Designing a minibinder against ribosomal protein bS16

The target is the bacterial small ribosomal subunit protein bS16.

Target sequence: MAVHLRLARTGRHKRPMYRVVAADSRKARDGRFLEILGIFDPLKEAGVPELKQERVLNWLRHGAQPTVTVRTLLRRAGVWKQFEAEKAAQKKASAKS

Starting binder: SPSEEIFKLMEEFFKKLGEKLGDKAKKGLQEILNEFKRAREESEGEEESPEEVKVKFLIILTSFIKFLKNLENQ

Structure prediction before any mutation:
Amino acid sequence: MAVHLRLARTGRHKRPMYRVVAADSRKARDGRFLEILGIFDPLKEAGVPELKQERVLNWLRHGAQPTVTVRTLLRRAGVWKQFEAEKAAQKKASAKS
Amino acid sequence: SPSEEIFKLMEEFFKKLGEKLGDKAKKGLQEILNEFKRAREESEGEEESPEEVKVKFLIILTSFIKFLKNLENQ
């Protein structure tokens, strides 16, 4: 199953907002997503989303591919740096064997 | 494709905008644009929907406006 991390539009009347979601790339058209990972208001925080960091990291560990825009948002939120640090630590730990 | 057409228009807009800016503002805009260019280069051909390209445009604009406000306070 190919999973993407992408934006999905949502929001209240006259105030559109976006969710960061995990979705199956083959079924993105039917509007179902696997998990809501956070919320992003492009008008308030200049592109810094509120994220469920551990849930995002879990999807990334399992090979989920963020879109270009989501990757930038993860980087701004510091989640991408954490993911890279975890990968480096894991590689070092596995080298002990 | 519609996403590629919108993306090209966005790039042309920011290029022309940069030509009309003073040096500090142009540099700030370029740093924001480089942030997304890096993300694109790290992606292995991941397709963006037209909606996501529009959100990218909005993020660049709001980030640049924030940069200009901070520049004004220097």

All structures and outcomes here are computed, and nothing has been measured in the lab.

The first variant changes the binder's R to K at position 38, and its predicted affinity is on par with the starting design's. R38, on the binder's second helix, sits near the target's R75, which shares its positive charge. The lysine keeps that charge but makes no steady contact, so this arginine seems to contribute little. The starting design remains the current lead.

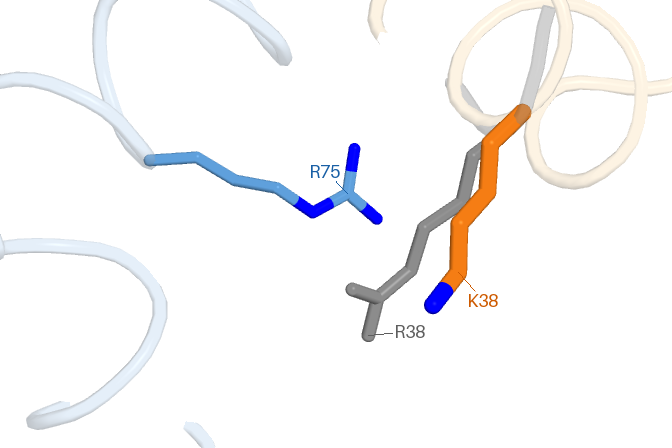
R to K at binder position 38 near the target's R75, with the old side chain in gray, the new one in orange and target residues in blue. Here and below, any dashes link polar atoms that lie close in one sampled model; some don't hold up in repeat predictions, and the text doesn't count them.

Changing E to D at position 42 together with V to W at position 55 leaves the binder's modelled hold looser. E42, on the second helix, forms salt bridges with the target's R71 and R75, whereas the shorter aspartate pairs with its R6. On the third helix, V55 rests against the target's L7 and Y18, while the tryptophan meets its Y18, F40 and P42. The whole binder docks differently, perhaps to accommodate the bulky ring, though either change could be responsible.

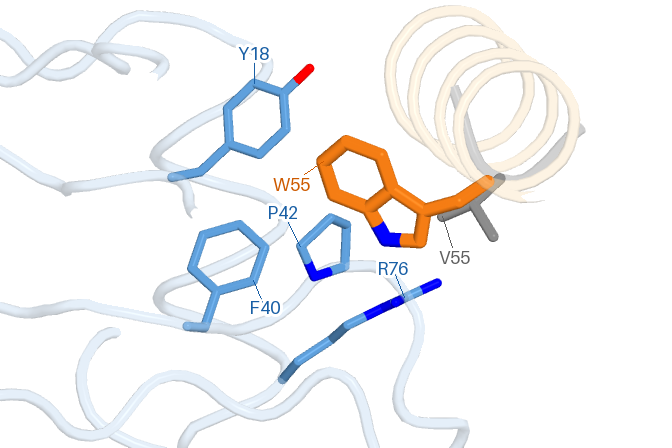
V to W at binder position 55, with the old binder overlaid on the new pose and the target's Y18, F40, P42 and R76 drawn.

A variant with F to T at position 36 and K to I at position 66 is predicted to bind far less avidly than the current lead. F36, on the second helix, lies against the target's T72, and the smaller threonine only grazes V68 and T72. The isoleucine, on the third helix, gains contact with the target's E45 and A46. Losing the ring is a plausible cause, but the pair cannot be separated here.

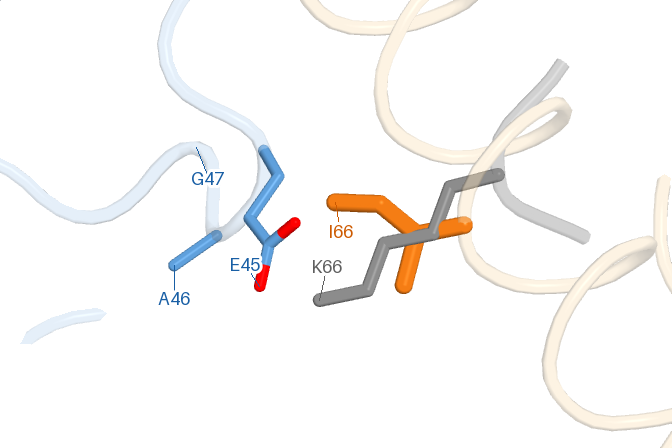
K to I at binder position 66, with the target's E45, A46 and G47.

With R to F at position 40, computed affinity stays about level. R40, on the second helix, leans on the target's V68, but the phenylalanine finds no steady partner. Elsewhere, the binder's E51 gains a salt bridge to the target's R9, while binder F36 and A39 lose their contacts. Gains and losses may cancel, and the lead stays as it is.

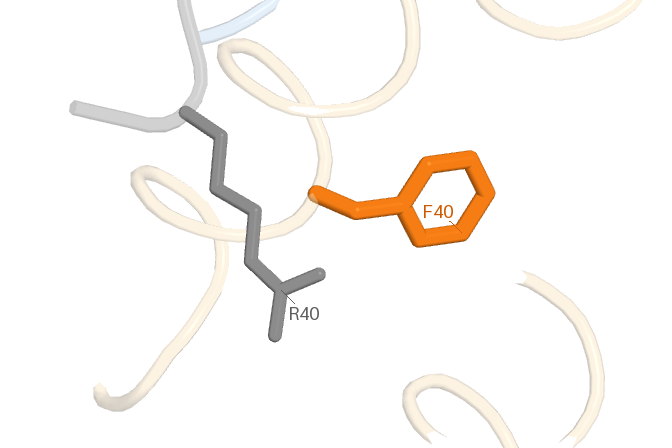
R to F at binder position 40, with the old binder overlaid on the new pose and no target residue close enough to draw.

Changing K to M at position 56 tightens the predicted hold. The lysine, on the third helix, only brushes the target's V68 and T69, whereas methionine settles against V68. The binder's loop residue E48 also gains a hydrogen bond to the V68 backbone and contact with T69. An uncharged, flexible side chain probably suits this partly nonpolar spot better than a charged one. This variant becomes the current lead.

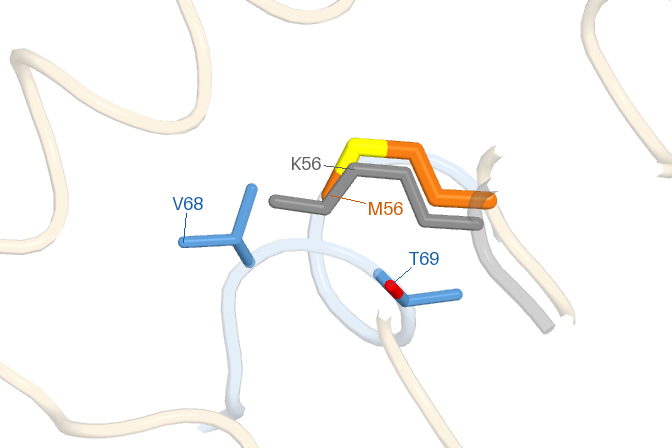
K to M at binder position 56, with the target's V68 and T69.

Combining A to R at position 39 with K to Y at position 66 is expected to make binding far weaker. The small A39 sits against the target's R71, while arginine there brings a positive charge up to R75. The binder's E35 loses its salt bridge to the target's R76, and the tyrosine gives up K66's contact with the target's E45. Crowding and repulsion along the target's arginine-rich helix are likely reasons, although the tyrosine may contribute.

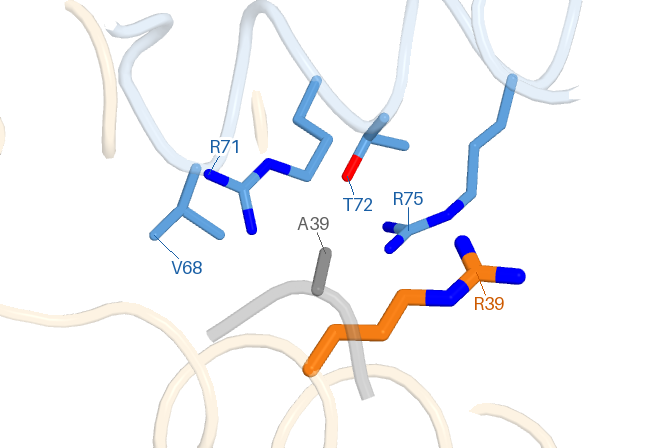
A to R at binder position 39, with the target's V68, R71, T72 and R75.

The next variant pairs R to F at position 40 with T to V at position 62, and in silico its affinity improves over the current lead. This time the phenylalanine rests on the target's V68, a natural hydrophobic partner. The binder's A39 also reaches V68 and its E42 gains a salt bridge to the target's R71, although M56 slips off V68. On the third helix, T62 had touched the target's L43, and valine only skims that loop. Since F40 alone made no difference in the starting design, any benefit may depend on M56 or V62. Both changes join M56 in the new lead.

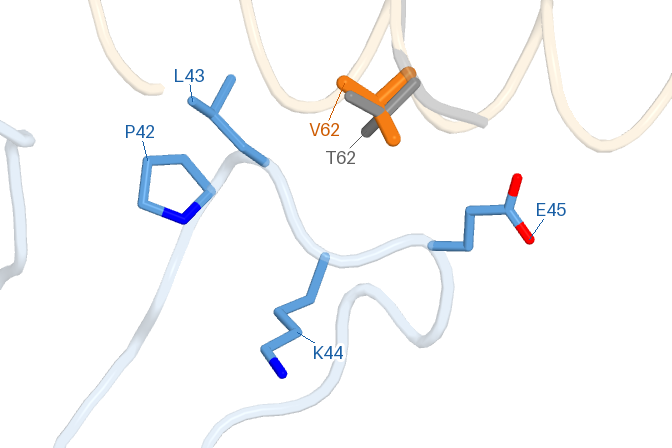
T to V at binder position 62, with the target's P42, L43, K44 and E45.

F to N at position 36 leaves the modelled hold far looser. The ring had covered the target's T72, and the small, polar asparagine hardly reaches T72 or R76. The salt bridge from binder E35 to target R76 also disappears. This single change shows that F36 matters, probably by supplying nonpolar bulk, and it makes the earlier threonine there a stronger suspect.

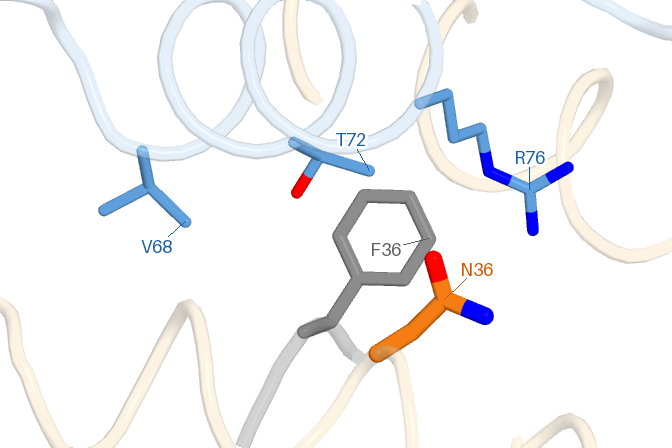
F to N at binder position 36, with the target's V68, T72 and R76.

A variant with F to A at position 40 and I to Q at position 59 is expected to bind much less avidly. Alanine still touches the target's V68, with less surface to offer. I59, on the third helix, nestles against the target's own F40 and L73. Glutamine keeps the first contact but trades L73 for a hydrogen bond to T72. A polar amide seems a poor match for that greasy patch, though the alanine may share the blame.

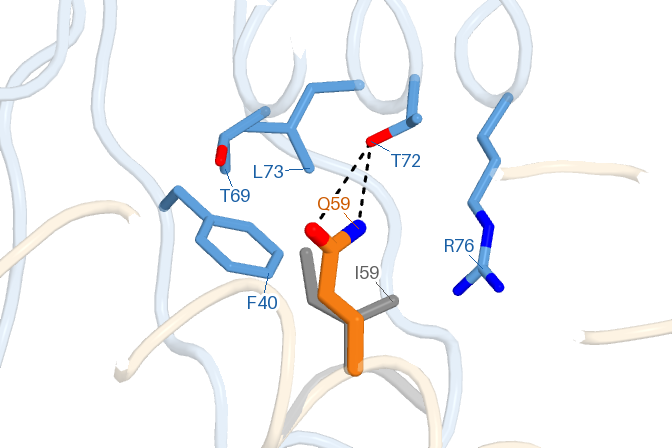
I to Q at binder position 59, with the target's F40, T69, T72, L73 and R76.

With A to N at position 39 and E to G at position 52, predicted affinity declines. Asparagine gains hydrogen bonds to the target's T72 and R75 but loses V68. E52, early in the third helix, touches the target's L7 and T67 and hydrogen bonds to the L7 backbone and to T67. Glycine keeps only the backbone bond to T69, and it also tends to destabilize helices. The new bonds apparently do not cover these losses.

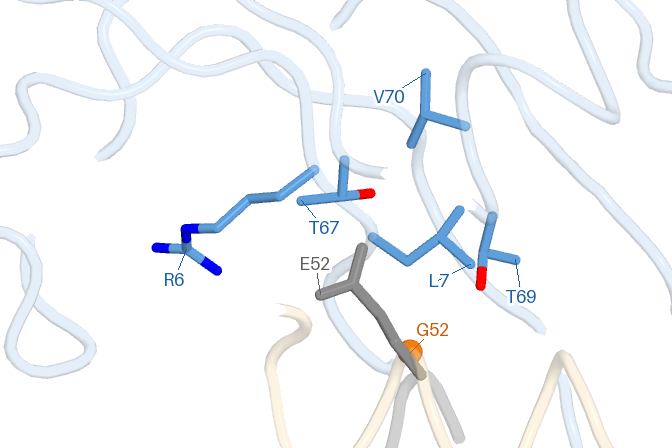
E to G at binder position 52, with the target's R6, L7, T67, T69 and V70.

F to I at position 40 loosens the computed hold. Isoleucine still meets the target's V68, and the binder's M56 regains it, so the contacts do not explain the drop. Being hydrophobic is apparently not enough at this position.

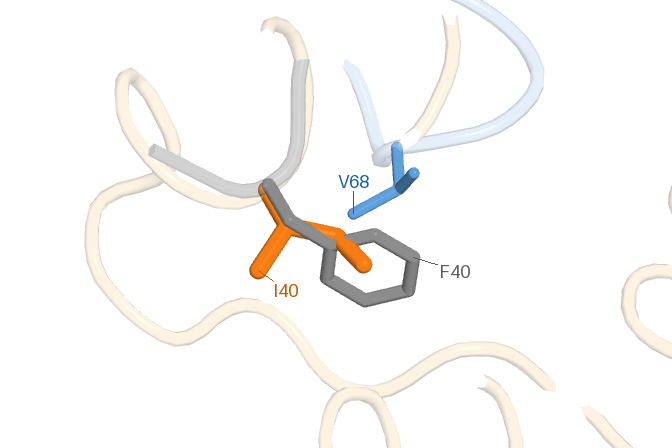
F to I at binder position 40, with the target's V68.

Reverting M to K at position 56 gives a variant expected to bind less avidly. Both side chains only graze the target's V68 and T69 in this setting. With lysine, however, the binder's F36 loses the target's T72, and binder A39 and F40 lose V68. Methionine may therefore help indirectly, by letting the second helix sit properly.

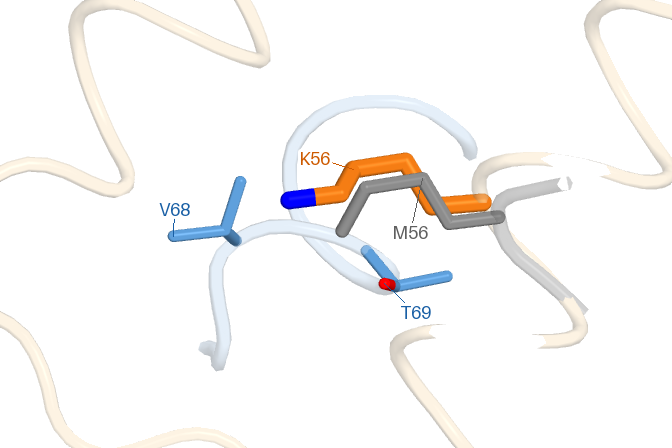
M to K at binder position 56, with the target's V68 and T69.

After K to D at position 66, affinity in silico is on par with the current lead, which is kept. The lysine has only a marginal contact with the target's E45 and A46, and aspartate puts a negative charge near E45. Tolerating this charge reversal suggests a peripheral position, and points to the changes at 36 and 39 as the likelier problems in the earlier pairs involving 66.

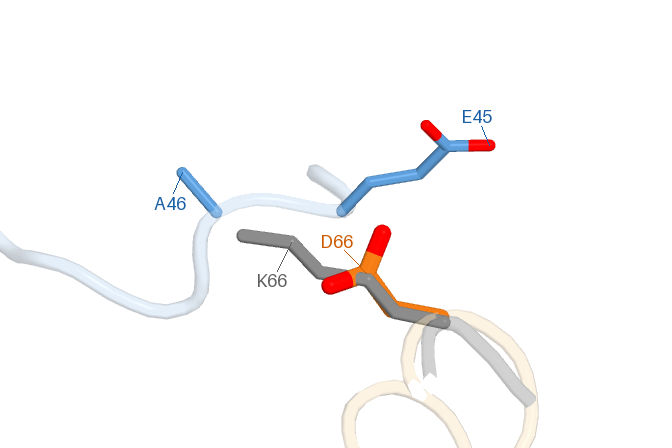
K to D at binder position 66, with the target's E45 and A46.

M to S at position 56 plus I to F at position 59 leaves the predicted hold far looser. Serine hydrogen bonds to the target's T69, and phenylalanine extends beyond the target's F40 and L73 to touch T69, T72 and R76. Meanwhile, the binder's E48 loses its hydrogen bonds to T69. More contact need not mean a better fit: the ring may be too big for the site, and the missing methionine may cost something too.

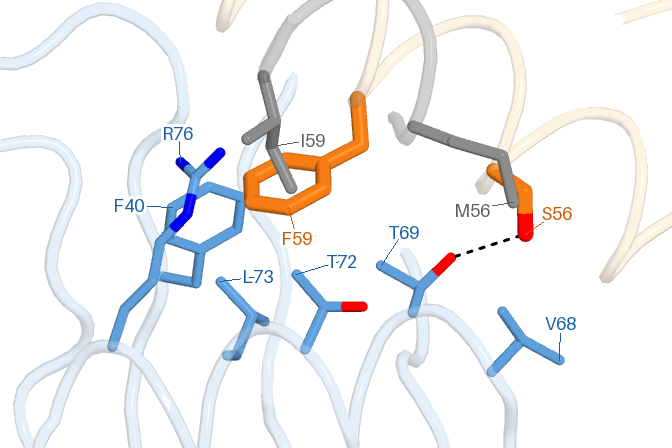
I to F at binder position 59 and M to S at 56, with the target's F40, V68, T69, T72, L73 and R76.

A variant with R to E at position 38 and E to V at position 42 is predicted to bind less avidly. Glutamate at 38 might seem suited to the target's R75, but it makes no steady contact where the arginine had rested. Valine at 42 cannot form salt bridges with R71 and R75, and it scarcely reaches R71. As position 38 tolerated lysine earlier, the lost salt bridges are the likelier cause.

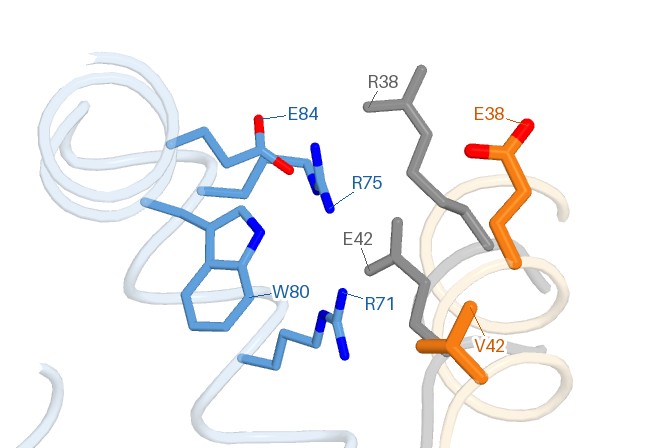
E to V at binder position 42 and R to E at 38, with the target's R71, R75, W80 and E84.

With E to Y at position 35 and A to W at position 39, modelled affinity falls sharply. Tyrosine gives up the salt bridge to the target's R76 and finds no lasting replacement. Tryptophan lies against R75 instead of taking alanine's place by V68 and R71. Both the lost charge pair and the added bulk could unseat the second helix.

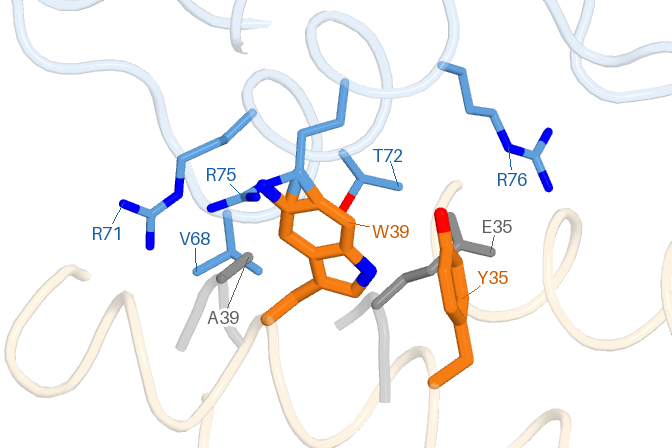
A to W at binder position 39 and E to Y at 35, with the target's V68, R71, T72, R75 and R76.

F to K at position 40 leaves the predicted hold looser. Lysine still touches the target's V68, but the binder's A39 loses that contact, and binder E51 and V55 lose the target's R9 and T69. Taken with the isoleucine result, this suggests that the ring's shape helps position the binder in this lead.

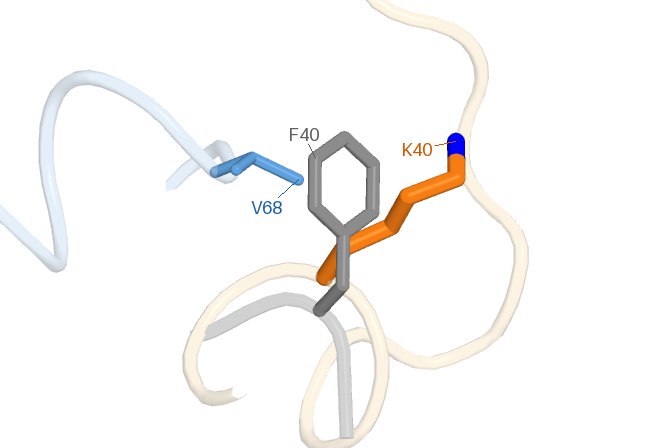
F to K at binder position 40, with the target's V68.

The best design overall carries K to M at position 56, R to F at position 40 and T to V at position 62. It is predicted to bind far better than the starting design, and its interface is modelled with confidence.

Final binder: SPSEEIFKLMEEFFKKLGEKLGDKAKKGLQEILNEFKRAFEESEGEEESPEEVKVMFLIILVSFIKFLKNLENQ

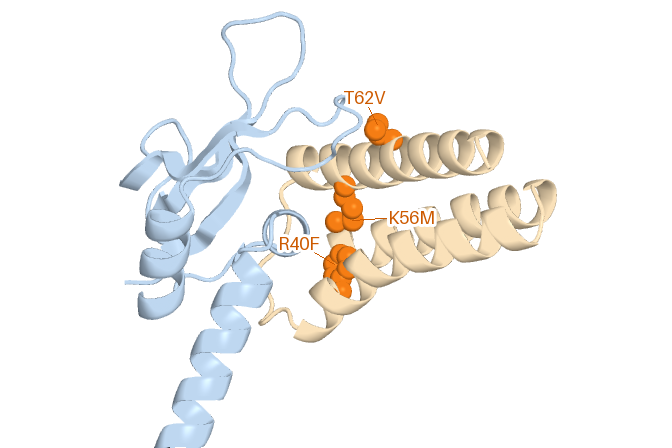
The final complex, with the target in pale blue, the binder in pale orange and the side chains that differ from the start as orange spheres.

For this target, the predictions favor nonpolar cover around its V68 and T72. The clearest evidence, from single changes, supports phenylalanine at binder position 36, methionine at 56 and, in the final setting, phenylalanine at 40. Alanine appears to suit 39, where every larger replacement was part of a variant predicted to be weaker. Medium-sized aliphatic residues look best at binder positions 55 and 59, facing the target's L7, Y18, F40 and L73, although these were only changed in pairs.

Around that core, the predictions favor glutamates: binder E35 for the target's R76, E42 for its R71 and R75, and E48 and E52 for hydrogen bonds to its L7 and the stretch from T67 to T69. That support comes from contacts and, except for E48, paired changes. Binder positions 38 and 66 look more forgiving, and the valine at 62 was never tested alone. The things to avoid are small polar residues at 36, bulk or positive charge at 39, lysine at 56, large rings at 55 or 59, a polar residue at 59, and giving up the glutamates that anchor the edges.